A phenylalanine sits just after a proline in a loop of the target, a DUF695 domain-containing protein from Flavobacterium. Its ring belongs to a site that also takes in a second, largely hydrophobic loop flanked by aspartates, and the edge of a β-strand.

The target's sequence is: MWFSKKHREPINPFSYHESGFSFNEEHINWNDIRRVIAFKEDLITVDCIYITIELETDEYFSIHEDTPWYDEFMKKLEENIQISQTWFSDVAFPPFERNETVIYDKSKITFNQ

The starting design, a 77-residue minibinder, is: GKHLYASDIDLYSLEGLVRQFIRDVEEAEEFRENYENLDDYEKAKLERIEARIAKFAEFMAENPEEVAETIEEMLAQ

In silico complex, binder last:
Amino acid sequence: MWFSKKHREPINPFSYHESGFSFNEEHINWNDIRRVIAFKEDLITVDCIYITIELETDEYFSIHEDTPWYDEFMKKLEENIQISQTWFSDVAFPPFERNETVIYDKSKITFNQ
Amino acid sequence: GKHLYASDIDLYSLEGLVRQFIRDVEEAEEFRENYENLDDYEKAKLERIEARIAKFAEFMAENPEEVAETIEEMLAQ
Repeated sequence: MWFSKKHREPINPFSYHESGFSFNEEHINWNDIRRVIAFKEDLITVDCIYITIELETDEYFSIHEDTPWYDEFMKKLEENIQISQTWFSDVAFPPFERNETVIYDKSKITFNQ
Repeated sequence: GKHLYASDIDLYSLEGLVRQFIRDVEEAEEFRENYENLDDYEKAKLERIEARIAKFAEFMAENPEEVAETIEEMLAQ
């Protein structure tokens, strides 16, 4: 199809482990994730969802919804930490607004037991 | 601190926006054909896709020659 992206399967830079995930040579433990923040950027005709992971070490990892491996990454994230069950609706609507939302906060989960 | 990005986050060209529009139209059509079978998440996703389609229509109405030129270039590829 002339409007379809020519799809070449790039090498997947992610690998997943019980303790965390790796992106290229970098490993991030699930237990080192302090917060996950979701928001949208206005890219003219696309309000793209960005996910930023904030680590206990004040380091950050970001991915956006149009990244090829995004769906699997979000699934693994949701399986391993308590991401807000309503995060998508909270971020996605209303359209074309930033809607910055903390969708996971480790400090709040620890105190609810 | 260090900030890692899984991909280049800041690059949408006009060609990229046109490609996204085409994907959005195709996906919206698929959702609409099966609307009765969509769960709440899928319905929300459809609503969002339709907002993007509408936004592109506005952009195209304001920039018709640029969009047409881009489409012609994509067809020549």

Structures and outcomes alike are computed rather than measured, with each replacement's effect inferred from how a model rates the interface.

The binder has a short strand followed by three helices. The strand pairs with the target's backbone at Y60 and S62, helix 1 meets the target loop running from L43 to V46, and helix 2 reaches both that loop and the one bearing F93, P95 and F96. Each trial is built on, and compared with, the best design so far, called the reference.

Trial 1 combines G1A, at the binder's N-terminus, with Y12H, in the loop before helix 1, and gives a poorer predicted binder. In the reference, G1 only grazes target D58, whereas Y12 lies against target L43 and hydrogen-bonds to D66. A shorter histidine might struggle to do both, but the variant cannot be placed reliably and neither replacement is tested alone.

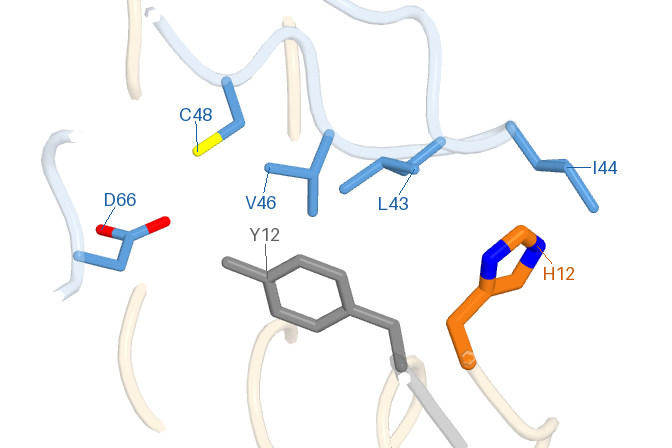
Y12H near target L43, I44, V46 and D66, with the old side chain in gray, the new one in orange and target residues in blue. Here and below, any dashes link polar atoms that lie close in one sampled model; the discussion ignores those that don't recur across predictions.

In trial 2, A51S in helix 2 leaves predicted binding about the same. The alanine rests on target P95, while the serine just brushes P95 and F96. A small polar side chain seems tolerable here but offers no gain, so the alanine stays.

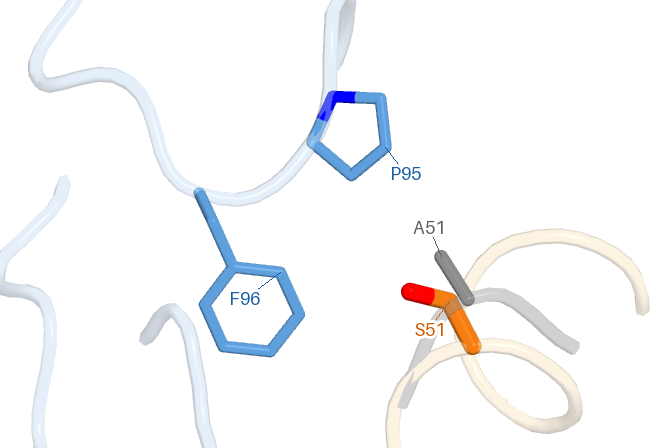
A51S beside target P95 and F96.

Trial 3 pairs D10S, in the loop after the strand, with K55R in helix 2, and the result is a better predicted binder. Position 10 has no lasting contact with the target before or after. At 55, arginine keeps the lysine's contacts with target T45 and F96, and adds a salt bridge to D42 and a hydrogen bond to the backbone of I44. Its longer reach and broad guanidinium group are the likely source of the gain, though a contribution from D10S cannot be excluded. Both replacements enter the reference.

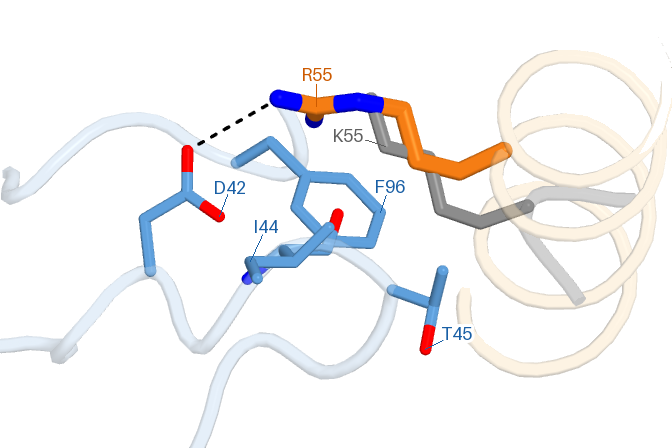
K55R with target D42, I44, T45 and F96.

With S7R, just past the strand, and R55L in helix 2, trial 4 yields a far poorer predicted binder. Leucine cannot reproduce the salt bridge to target D42, and an arginine may be too bulky where the serine sits against target T67. Either could be responsible, and there is no trustworthy model of this complex to help decide.

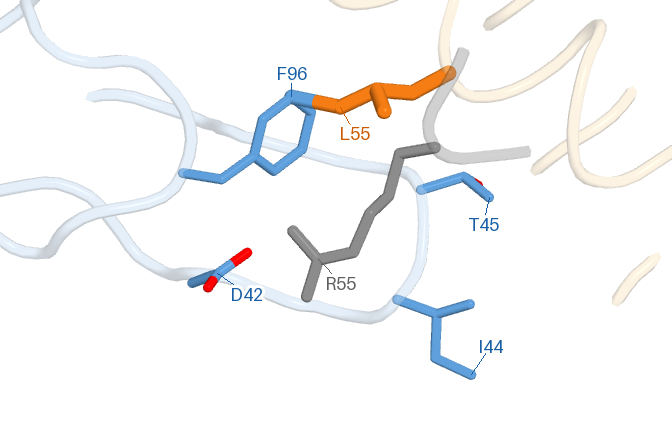
R55L with target D42, I44, T45 and F96.

Trial 5 makes the single replacement R52Q in helix 2, producing a better predicted binder. Like the arginine, the glutamine lies against target V46 and F96, but it also hydrogen-bonds to the backbone of D47. Binder R48 meanwhile loses its salt bridge to that aspartate. The exchange appears worthwhile, perhaps because the amide sits at a suitable distance to engage the main chain while the rest of the side chain stays packed. Q52 is carried forward.

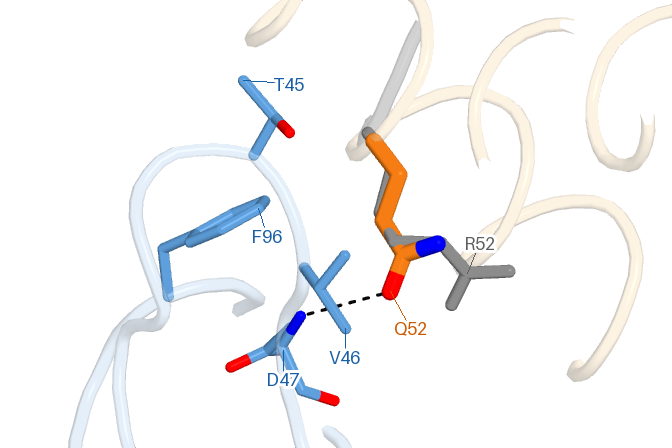
R52Q among target T45, V46, D47 and F96.

Trial 6 reverses a charge on helix 2 with E47K, making neither a better nor a poorer predicted binder. Both side chains lean on target F93, presumably through their methylene groups, which would explain why the terminal charge matters little. The reference keeps its glutamate.

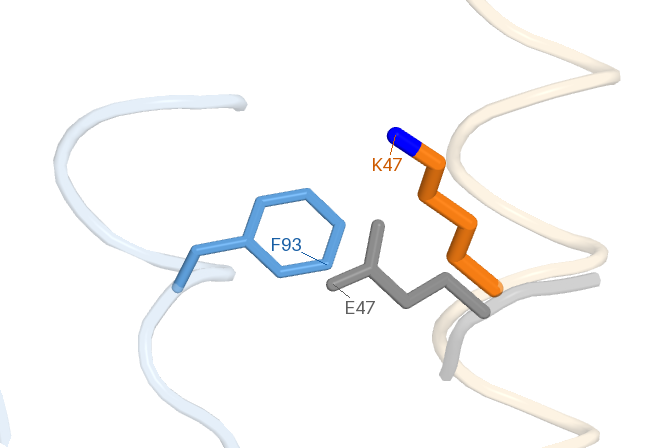
E47K next to target F93.

Two neighbours in helix 1 change in trial 7, Q20D and F21Y, and the variant is a poorer predicted binder. Position 20 still touches target V46, position 21 still has no consistent partner on the target, and binder K2 picks up a contact with target E59. These contacts do not explain the decline, and both replacements are dropped.

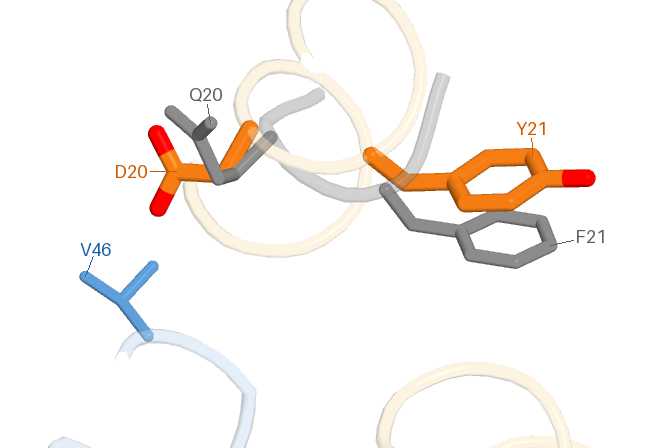
Q20D and F21Y with target V46.

Trial 8 puts L4V in the strand and F59N in helix 2, giving a much poorer predicted binder. In the reference, L4 pairs with the backbone of target Y60 and S62 while nestling against F23, E26 and F61; binder F59 covers target I44 and T45. Valine has less reach and asparagine gives up the aromatic surface, so two separate patches may weaken at once. No dependable arrangement of the complex emerges to confirm this.

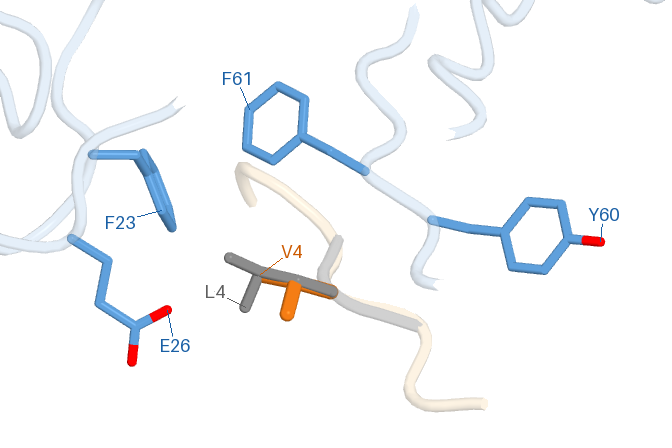
L4V among target F23, E26, Y60 and F61.

In trial 9, K2F just before the strand and R55Y in helix 2 make a far poorer predicted binder. The phenylalanine keeps the backbone hydrogen bond to target Y60 and adds contact with E59. The tyrosine still meets target T45 and F96, but loses I44 and the salt bridge to D42. Elsewhere, binder L11 reaches target L43 and binder R48 regains its bridge to target D47. These additions do not compensate, which suggests that the arginine at 55 matters, although K2F may share the blame.

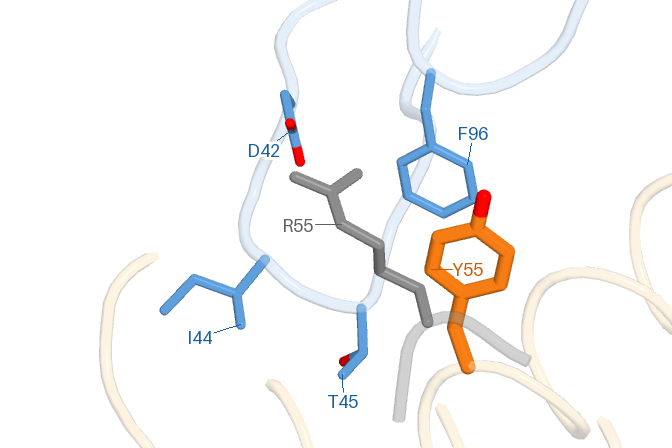
R55Y with target D42, I44, T45 and F96.

Trial 10 combines R55Y with its helix neighbour F56Y, and this too is a much poorer predicted binder. The model finds no convincing placement for it. Besides removing the charge that pairs with target D42, the variant adds a hydroxyl to the ring that rests on target T45. Every variant that gives up R55 has fared badly, though always alongside a second replacement.

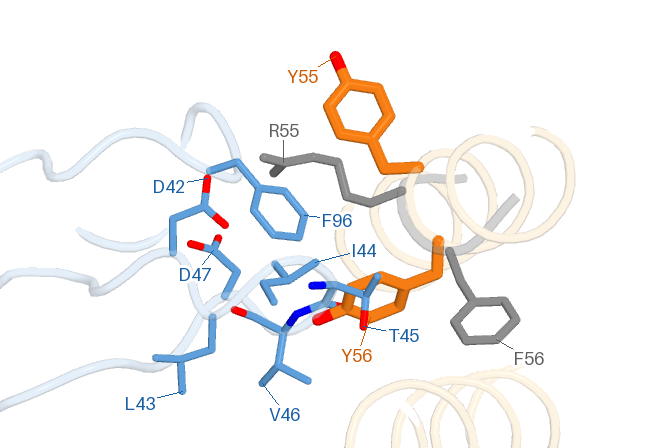
R55Y and F56Y, laid onto the earlier design's pose, with target D42 through D47 and F96.

D39S, in the binder loop before helix 2, is trial 11, and predicted binding is essentially unchanged. Neither residue engages the target steadily, and a new contact between binder L11 and target L43 brings no evident benefit. The reference stays as it is.

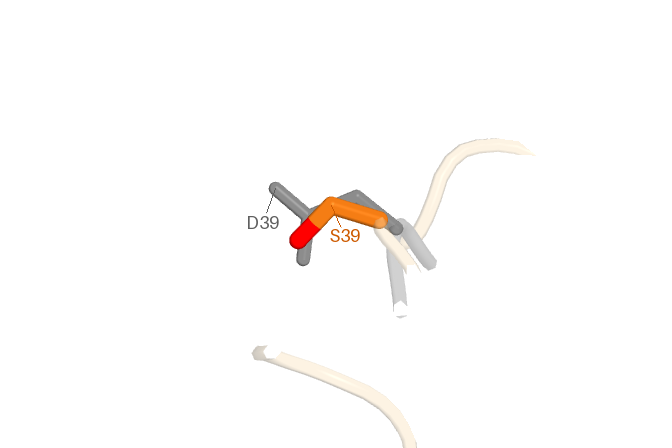
D39S, with no target residue close enough to be drawn.

Trial 12 introduces R48L in helix 2 and gives a poorer predicted binder. The arginine hydrogen-bonds to the backbone of target D47, forms a salt bridge with E65 and lies along I49 and F93. Leucine instead settles among target F88, A92, F93 and P95. That is reasonable company for a leucine, but it apparently does not repay the lost polar interactions.

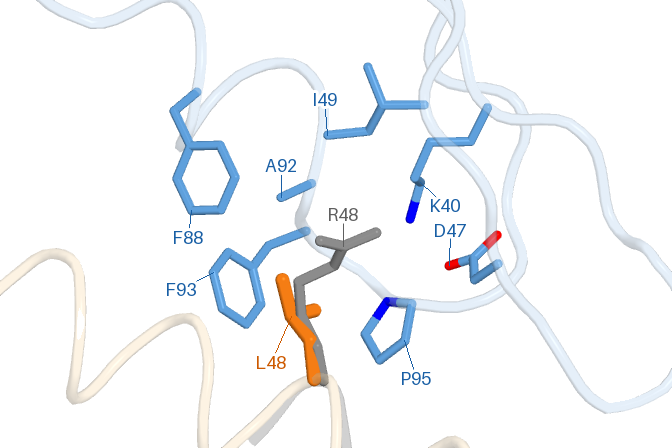
R48L with target D47, I49, F88, A92, F93 and P95.

A single replacement in helix 2, Q52T, makes trial 13 a far poorer predicted binder. Threonine keeps the contact with target F96 but loses both V46 and the hydrogen bond to the D47 backbone. Polarity alone seems insufficient, as this short, branched side chain probably cannot span the two target loops.

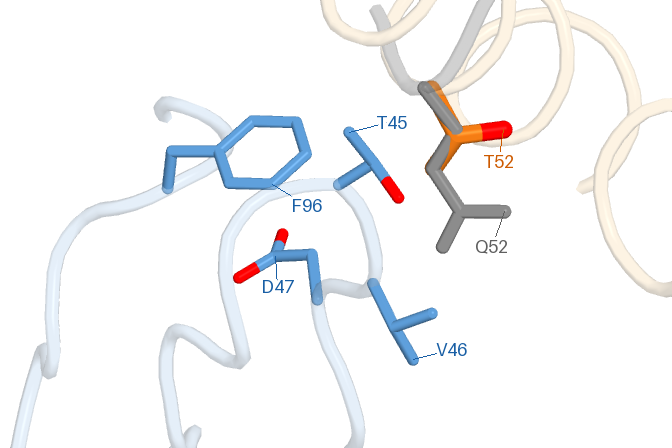
Q52T among target T45, V46, D47 and F96.

Trial 14 joins the loop replacement S10N to A51E in helix 2, and a poorer predicted binder results. Position 10 remains without a stable target contact. The glutamate touches target F96 as well as P95, and binder L11 gains target L43. Holding a carboxylate against nonpolar rings may cost more than the added contact returns, which fits the tolerance of small, neutral serine at 51, but S10N is not ruled out.

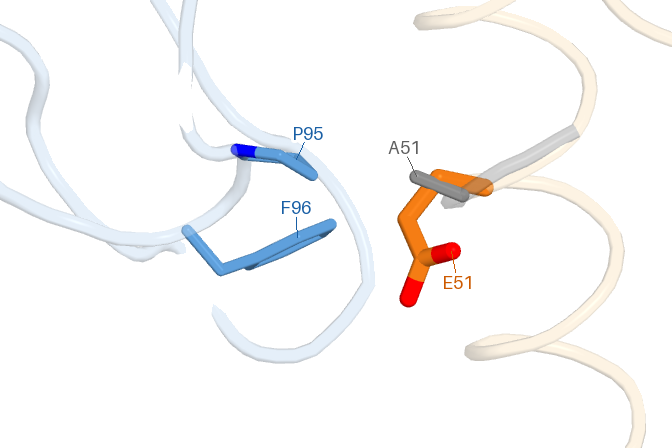
A51E beside target P95 and F96.

In trial 15, Q52L in helix 2 produces a much poorer predicted binder. Leucine touches target D47 and F96, but its side chain cannot hydrogen-bond to the backbone, and the V46 contact is gone. A new contact between binder K45 and target F88 does not rescue it. Of the four residues tried at 52, only glutamine combines the V46 contact with that hydrogen bond, a plausible reason for its advantage.

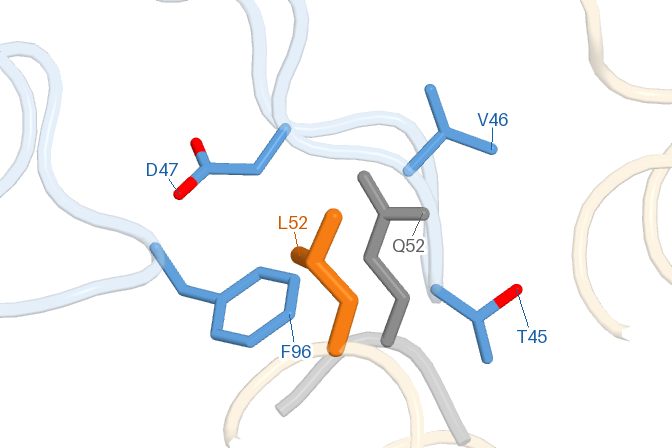
Q52L among target T45, V46, D47 and F96.

Trial 16 makes I9G in the loop after the strand and F56V in helix 2, and the variant is a far poorer predicted binder. In the reference, I9 only skims target Y50 and H64, while F56 sits against target T45. Glycine may loosen the loop, and valine is both smaller than phenylalanine and less suited to a helix. With the variant's position on the target uncertain, these effects cannot be separated.

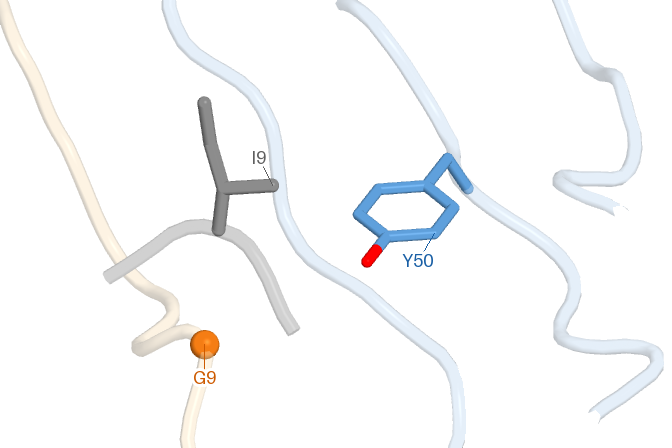
I9G near target Y50.

The best design overall is the reference set in trial 5. It carries D10S, R52Q and K55R, has a confidently modelled interface, and is a far better predicted binder than the starting design.

Its sequence is: GKHLYASDISLYSLEGLVRQFIRDVEEAEEFRENYENLDDYEKAKLERIEAQIARFAEFMAENPEEVAETIEEMLAQ

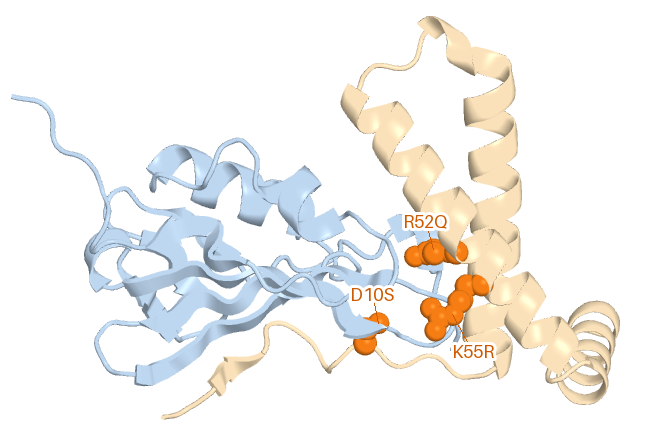
The final complex, with the target in pale blue, the binder in pale orange and the side chains that differ from the start as orange spheres.

Against this target, the predictions favor a helix whose long side chains lie across the hydrophobic loops and end in polar groups that find partners beside them. The clearest case is glutamine at binder position 52, spanning target V46 and F96 and bonding to the D47 backbone. Arginine is preferred at 48, where it reaches target E65 and the D47 backbone, and probably at 55, where it pairs with target D42. Position 51 appears to suit a small, neutral residue against target P95, while binder positions 39 and 47 tolerate the replacements tried.

The predictions also favor keeping the strand pairing with target Y60 and S62, with leucine at binder position 4, and keeping the binder's aromatic Y12, F56 and F59 against the target's L43 to V46 loop, although the evidence for these comes only from paired replacements. They argue against shrinking those side chains, against a glutamate facing target P95, and against trading the polar ends at binder positions 48, 52 and 55 for packing alone, even when new contacts appear.